# Designing a minibinder for a gammaproteobacterial WD40 repeat protein

The target is a WD40 repeat protein from Gammaproteobacteria.

Target sequence: MVINKMLGLFKKDKSDSYVESVLNIPSSSEKWLPVLQVAVGGLTEVGFSHKQNHLLLVVSSSGRSVYNCINGEKLARDYSDHADWYSPLSLICKGIGPLSHEDISISGLCGGGLPMYNRYGESLVRVAPQWPLELLIWCPKNKDALTVGHQDGCIRLASDHFICTGFSWDGEFIVSATSSDFTVWCRK

Starting design: GPLTDEEMEELYEAIERMLDEPDPEAFARLPSGLQRAYRAMRAFLAALERNGFTPEQIEELKQAALAALREFGPDSLIIRIQEAMEVVREDAAR

Folding the sequences together gives this model.
């Protein structure tokens, strides 16, 4: 009896209600402003600086770069082959330019992760109502994109095949990265 | 870009193999939704074992979960696992 009930749960077609509820989460926001949208071929990892939370390191097959997420400026670029500065098994990439004396925790194809929760009690979630396409959703305090009735105030930020998403360590920025681009939002 | 049907099938097969034999490197390469689905399936199968389900019952439920993953995607699977876990908890409380 118990096993038959559980088997039924896996076979029941209930995704339509869930899918529609998630797709109705609005995509427009007064809260988050896109400040960077950059094409990066062969993007593999990103990482926010722990010491200068507005600085983002981006790693690709052709090297690394550093961006200022406050004003959208590219601050440094290095085209060197991956060498002692890239330590994917340790989840570390040495910084360049304004980050030249810092090891940056990186996330993406190497593993790792950026915060999906922040000090404001907000969260990010990746949902896939139209699997395998993912949506990146920001949830205000005490809200949840996966729970019908708890979605008020949630915002759908992006739709893509992400390799990394998350907050900066201070919670003031959100990044999404794919194998070919990244986007950063700043808190308004 | 988007994964092809062939690439998706390779990912589903990798998940099934990983449920039998954990592989941290293969796990790290999964898309995020599949990472969450894999973890949910691992926790579910472990809970079935702790609650005295037979290997045959666990295999049947594992295959049903894998089929749901393919048909409905990882978010739907995770929700269904949550519901199934509640059924297990309610039965154990009796």
């Amino acid at each position: 009896m118990v096993i038959n009930k559980m088997l039924g749960l896996f076979k029941k077609d209930k995704s339509d209600s869930y899918v529609e509820s998630v797709l109705n989460i609005p995509s427009s926001s007064e809260k988050w402003l896109p400040v960077l949208q950059v094409a990066v071929g062969g993007l593999t990892e990103v990482g926010f600086s722990h010491k200068q939370n507005h600085l983002l390191l981006v790693v690709s097959s052709s090297g690394r770069s550093v961006y200022n997420c406050i004003n959208g400026e590219k601050l440094a670029r290095d085209y060197s082959d991956h060498a002692d500065w890239y330590s994917p098994l340790s989840l570390i990439c040495k910084g360049i330019g304004p980050l030249s004396h810092e090891d940056i925790s990186i996330s993406g194809l190497c593993g790792g992760g950026l915060p999906m929760y922040n000090r404001y009690g907000e969260s990010l979630v990746r949902v896939a109502p139209q699997w395998p396409l993912e949506l990146l959703i920001w949830c205000p305090k005490n809200k949840d994109a996966l729970t019908v009735g708890h979605q008020d105030g949630c915002i759908r930020l992006a739709s893509d095949h992400f390799i990394c998403t998350g907050f900066s360590w201070d919670g003031e920025f959100i990044v999404s990265a794919t194998s070919s681009d990244f986007t950063v939002w700043c808190r308004k | 870009g988007p994964l092809t049907d062939e690439e998706m099938e390779e990912l589903y097969e990798a998940i099934e193999r990983m449920l039998d034999e954990p592989d941290p490197e293969a796990f790290a390469r999964l898309p995020s939704g599949l990472q969450r689905a894999y973890r949910a399936m691992r926790a579910f199968l472990a809970a079935l074992e702790r609650n005295g389900f037979t290997p045959e019952q666990i295999e049947e439920l594992k295959q049903a979960a894998l089929a749901a993953l393919r048909e409905f995607g990882p978010d739907s699977l995770i929700i269904r696992i949550q519901e199934a876990m509640e059924v297990v908890r309610e039965d154990a409380a009796r």

All structures and binding outcomes described here come from computation, not from measurement.

## The target's N-terminal helix and the surface around W131

Round 1 changes the binder from L to A at position 61 and from D to L at position 75, and predicted affinity decreases. In the starting design, which is the first template, L61 in helix 4 rests against the target's I3, M6, L7 and F10. D75 in helix 5 hydrogen-bonds to the target's Y18 and the backbone of A128. The variant has no reliable pose, so it is unclear whether lost nonpolar bulk or lost hydrogen bonding matters more.

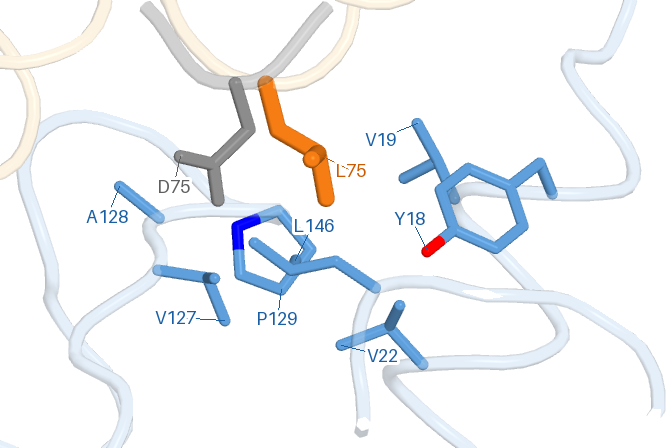
D to L at position 75 near the target's Y18, V127 and A128, with the old side chain in gray, the new one in orange and target residues in blue. In every panel, a dashed line is a polar contact in that particular model; some don't hold up in repeat predictions, and the text doesn't count them.

Round 2 substitutes L to I at position 61 and V to E at position 87, leaving predicted affinity about the same. Of leucine's partners, I61 keeps only the target's I3. In helix 5, E87 gives up contact with the target's M6 but forms a salt bridge with K5, which may offset the reduced packing. The template stays.

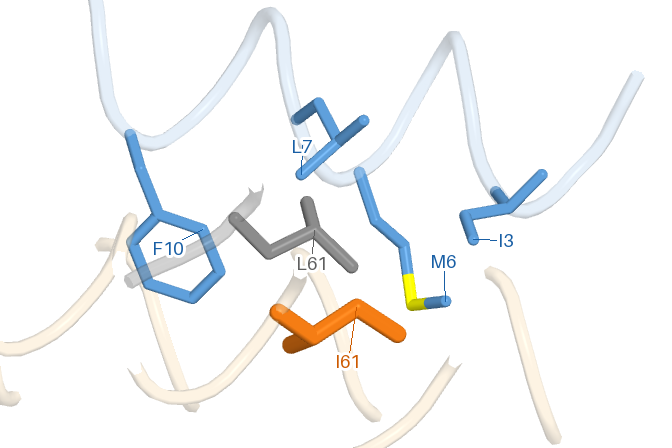
L to I at position 61, with the target's I3, M6, L7 and F10.

In round 3, Y to V at position 12 and L to F at position 48 are predicted to destabilize the complex, and neither is kept. The template's Y12 in helix 1 hydrogen-bonds to the target's W131, while L48 in helix 3 meets the target's M6. Valine cannot make that bond and phenylalanine may crowd the methionine, but no trustworthy pose is available to check either idea.

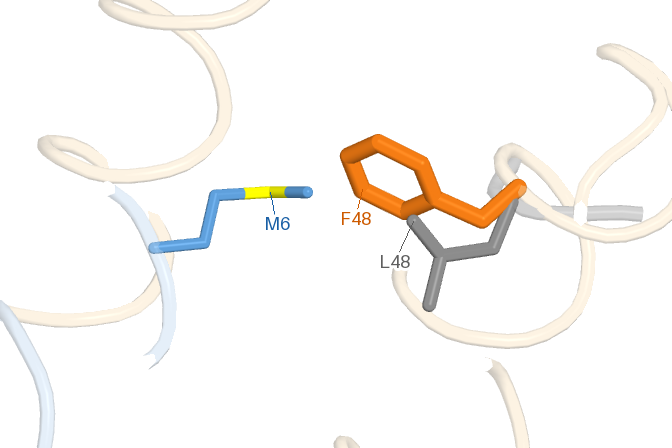
L to F at position 48 beside the target's M6, with the variant laid onto the earlier design's pose.

Round 4 brings M to A at position 8 and Q to R at position 57, and the design is predicted to bind worse. The template's M8 in helix 1 covers the target's W131 and P132, and Q57 in helix 4 touches the target's I3. Alanine probably leaves the tryptophan less covered, although the variant cannot be placed with confidence. The template is unchanged.

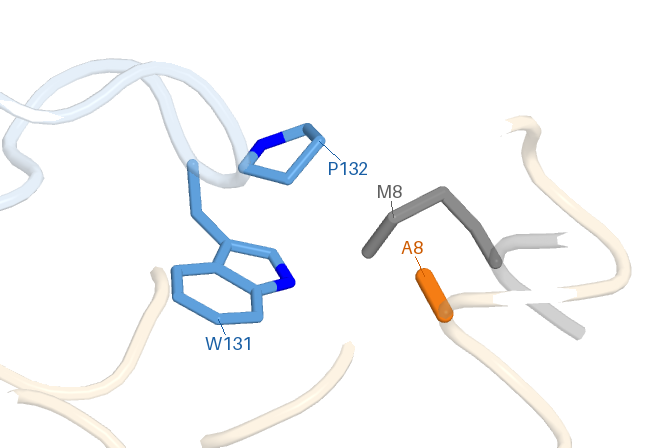
M to A at position 8, with the target's W131 and P132.

## The strand around R126 and the pocket for F10

Round 5 makes G to L at position 33 and F to N at position 72, and predicted affinity increases. In helix 3, G33 only grazes the target's W131 and E134, whereas L33 settles against V127 and A128. In helix 4, F72 lies against the target's D13, while N72 merely brushes F10. Added nonpolar contact at position 33 is a plausible cause, though the substitutions are not tested separately. This design becomes the template.

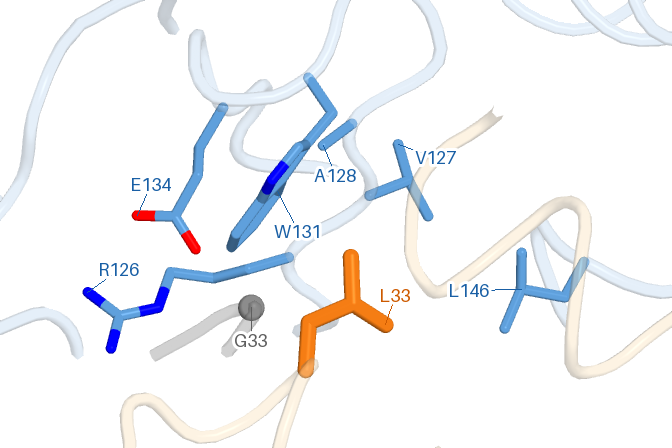
G to L at position 33, with the target's R126, V127, A128, W131 and E134.

With L to F at position 33 and F to Q at position 44, round 6 is predicted to bind far worse and is set aside. The template's F44 in helix 3 contacts the target's M6 and F10, a greasy patch that should suit glutamine poorly. A rigid ring may also fit badly where L33 meets the target's V127 and A128. Without a dependable pose, both explanations remain conjecture.

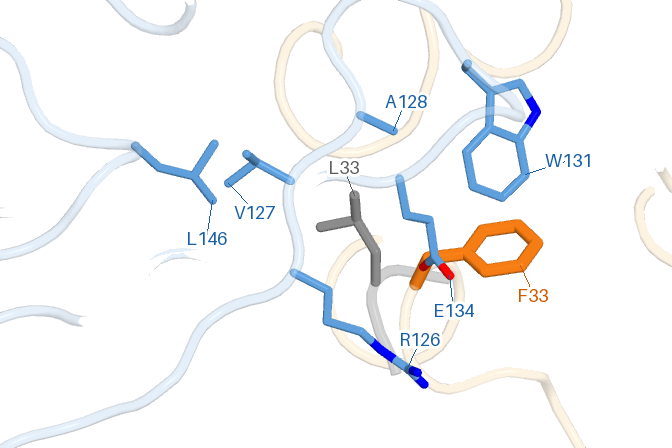
L to F at position 33 near the target's V127, A128 and W131, with the variant laid onto the earlier design's pose.

Round 7, S to Y at position 32 with I to S at position 81, is predicted to stabilize the complex greatly. In helix 3, the serine's hydrogen bond to the target's R126 gives way to a tyrosine lying against both R126 and M116. Aromatic rings pair well with arginine and methionine, which may explain the gain. In helix 5, S81 retains little of the isoleucine's contact with the target's F10. Elsewhere, the binder's N72 gains a hydrogen bond to the backbone of the target's K12 as the binder's R80 loses its own. Both substitutions enter the template.

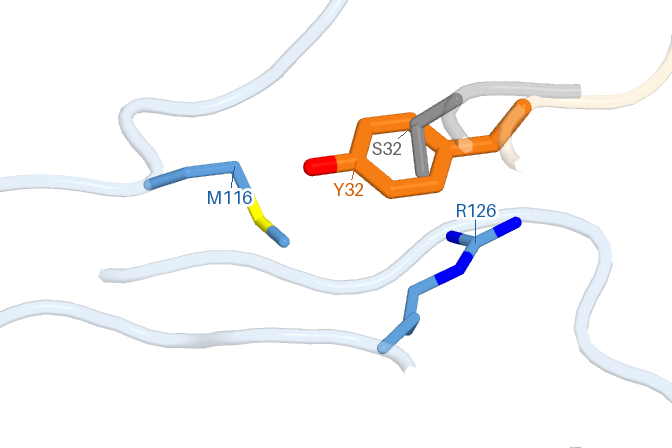
S to Y at position 32, with the target's M116 and R126.

Round 8 introduces L to Y at position 61 and A to Y at position 68, which together are expected to hurt. Y61 touches the target's M6 and F10 but not I3 or L7. Y68 keeps alanine's contact with F10 and adds a hydrogen bond to the target's K12 backbone. However, the binder's F44 and A64 both lose F10, suggesting that the added rings disturb the pocket around it. The template stays.

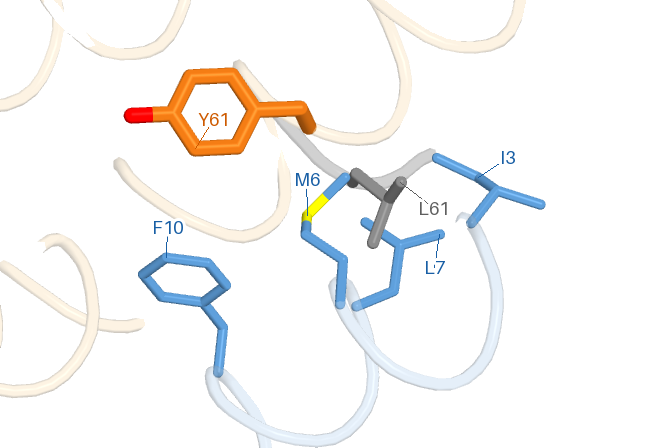
L to Y at position 61, with the target's I3, M6, L7 and F10.

In round 9, L to E at position 33 and D to W at position 91 sharply decrease predicted affinity. E33 loses leucine's contacts with the target's V127 and A128 and brings a negative charge close to the target's E134. W91 in helix 5 simply touches the target's V2, as aspartate does. Repulsion and poorer packing at position 33 seem the likelier causes, and neither substitution is kept.

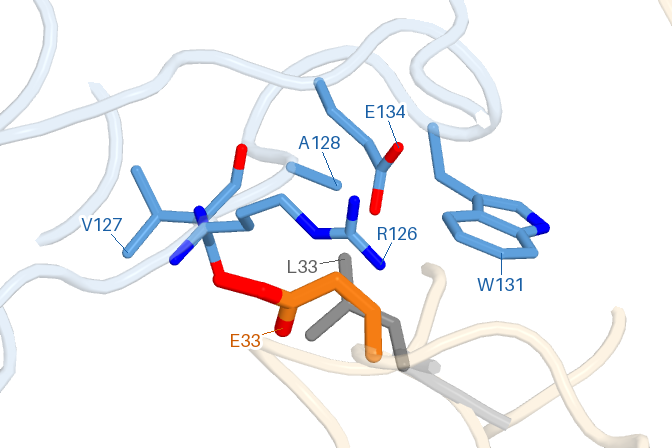
L to E at position 33, with the target's R126, V127, A128, W131 and E134.

## The loop around K12 and the edge of helix 5

Round 10 makes I to E at position 78 and E to N at position 83, with little effect on predicted affinity. The binder's I78 only skims the target's L146, and E78 finds no lasting partner. N83 loosens glutamate's contact with the target's L9. Both helix 5 positions appear peripheral, and the template is retained.

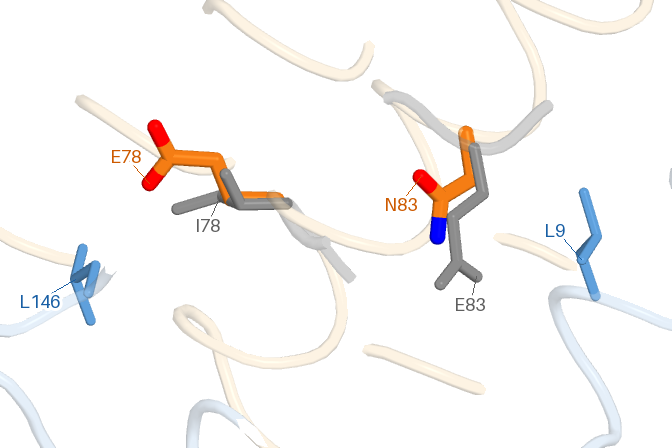
E to N at position 83 and I to E at position 78, with the target's L9 and L146.

After Y to S at position 32 and N to H at position 72, the round 11 design is predicted to bind worse. S32 recovers its hydrogen bond to the target's R126 but loses the ring's packing on R126 and M116. H72 engages the target's loop from K12 to K14 much as asparagine does. Read with round 7, this points toward the tyrosine, without isolating it. The template keeps Y32 and N72.

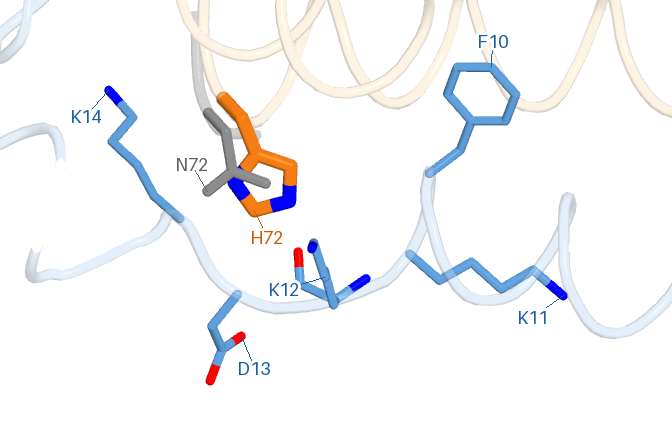
N to H at position 72, with the target's loop from F10 to K14.

## W131 and the neighboring strand

Round 12 substitutes Y to W at position 12 and L to F at position 34, and is predicted to bind about as well as the template, which stays. W12 trades a hydrogen bond to the target's W131 for packing against it. F34 in helix 3 contacts the same tryptophan as leucine does. That hydrogen bond therefore looks replaceable, at least with these larger rings present.

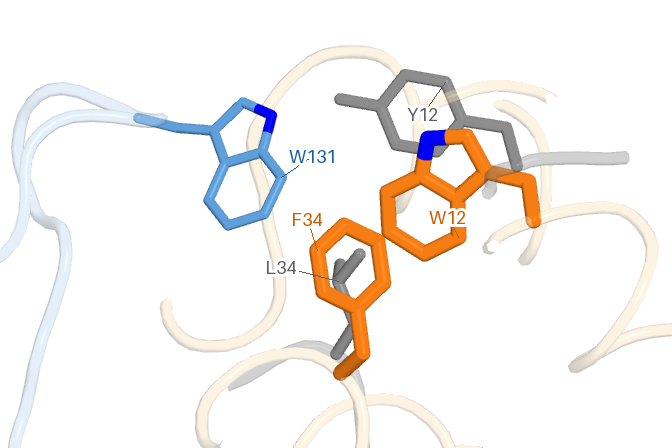
Y to W at position 12 and L to F at position 34, with the target's W131.

In round 13, M to L at position 8 and I to V at position 78 are expected to help. L8 lies against the target's W131 just as methionine does, and V78 loses a marginal contact with the target's L146. These contacts do not explain the gain, although the binder's R36 now touches L146 and regains a hydrogen bond to the target's R126 backbone. The pair is carried into the template.

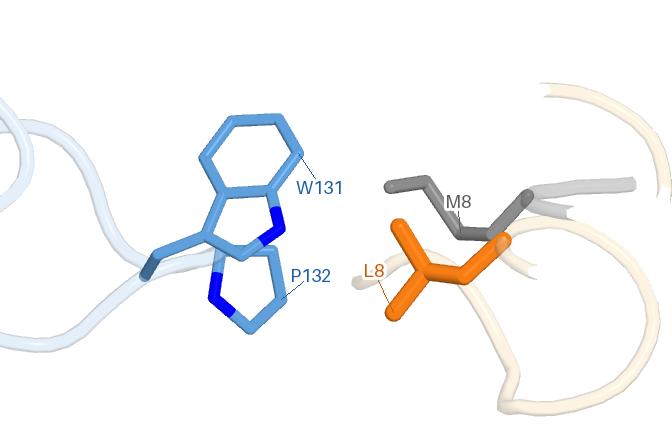
M to L at position 8, with the target's W131 and P132.

Round 14 pairs L to Y at position 33 with Q to E at position 57, and is predicted to destabilize the complex severely. Y33 still touches the target's W131 and E134 but loses R126 and A128, and the binder's Y12 and L34 also lose their contacts with W131. E57 meets the target's I3 as glutamine does. As in round 6, a ring at position 33 may be too bulky. The template stays.

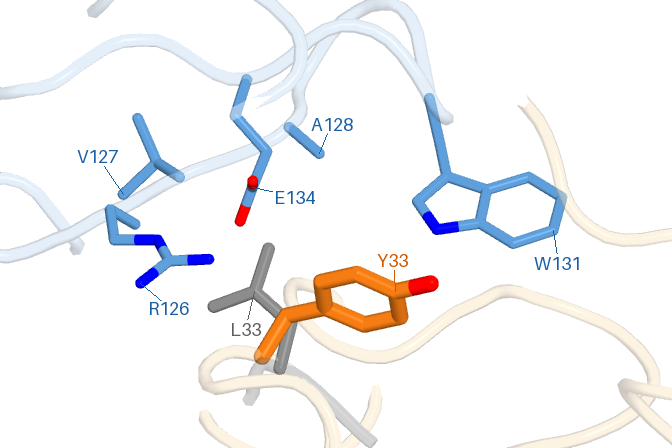
L to Y at position 33, with the target's R126, V127, A128, W131 and E134.

For round 15, R to D at position 36 and D to V at position 75 leave predicted affinity essentially unchanged, and neither is adopted. D36 in helix 3 loses arginine's contacts with the target's R126 backbone and L146. V75 cannot hydrogen-bond to the target's Y18 or A128, yet still nestles against Y18, V127 and L146. These polar contacts seem dispensable, which suggests that the loss of D75's hydrogen bonds is not enough to explain round 1.

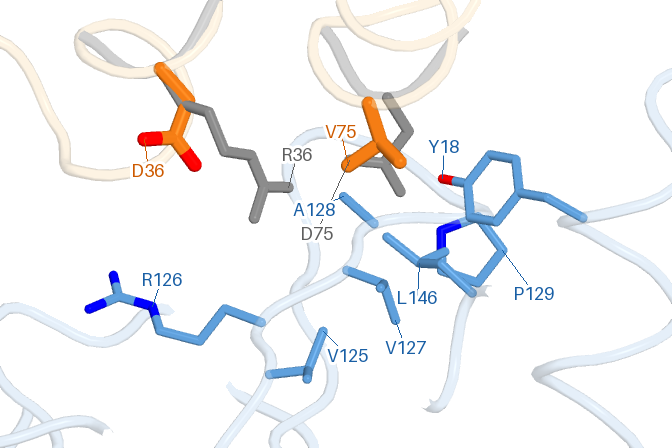
D to V at position 75 and R to D at position 36, with target residues including Y18, R126, V127, A128 and L146.

## What the target wants from a binder

The best design is the template from round 13. It carries L8, Y32, L33, N72, V78 and S81, and is predicted to bind far better than the starting design, with a confidently modelled interface.

Final design: GPLTDEELEELYEAIERMLDEPDPEAFARLPYLLQRAYRAMRAFLAALERNGFTPEQIEELKQAALAALRENGPDSLVIRSQEAMEVVREDAAR

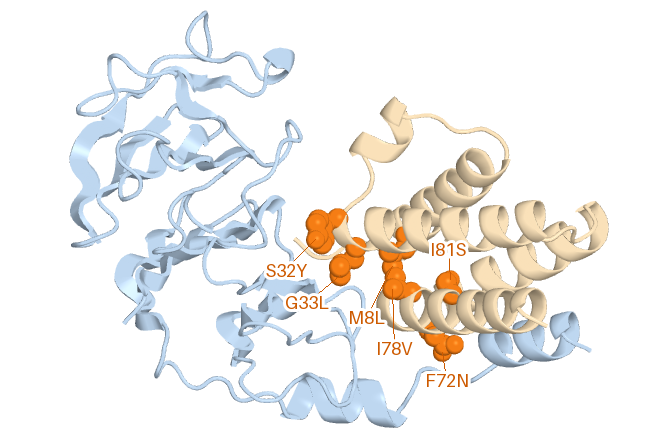
The whole final complex, with the target in pale blue, the binder in pale orange and side chains that differ from the start as orange spheres.

Because substitutions come in pairs, preferences at single positions are inferences. The predictions favor a close nonpolar fit around the target's I3, M6, L7 and F10, supplied by the binder's F44, L48, L61 and L77 and the small alanines at 64, 65, 68 and 84. Isoleucine is tolerated at 61, at least alongside E87. Variants that shrink L61, make F44 polar or add rings at 48, 61 or 68 are predicted to bind worse.

On the target's R126 strand, the predictions favor tyrosine at binder position 32 and leucine at 33. Every variant with an aromatic or acidic residue at 33 is predicted to bind far worse. Around the target's W131, they favor leucine at binder position 8, an aromatic residue at 12 and a sizable hydrophobic residue at 34, and disfavor small side chains at 8 and 12.

Binder position 72 can reach the target's K12 loop with a polar side chain, while positions 36, 75, 78 and 83 appear more forgiving. Overall, the predictions favor well-fitted packing over any particular hydrogen bond.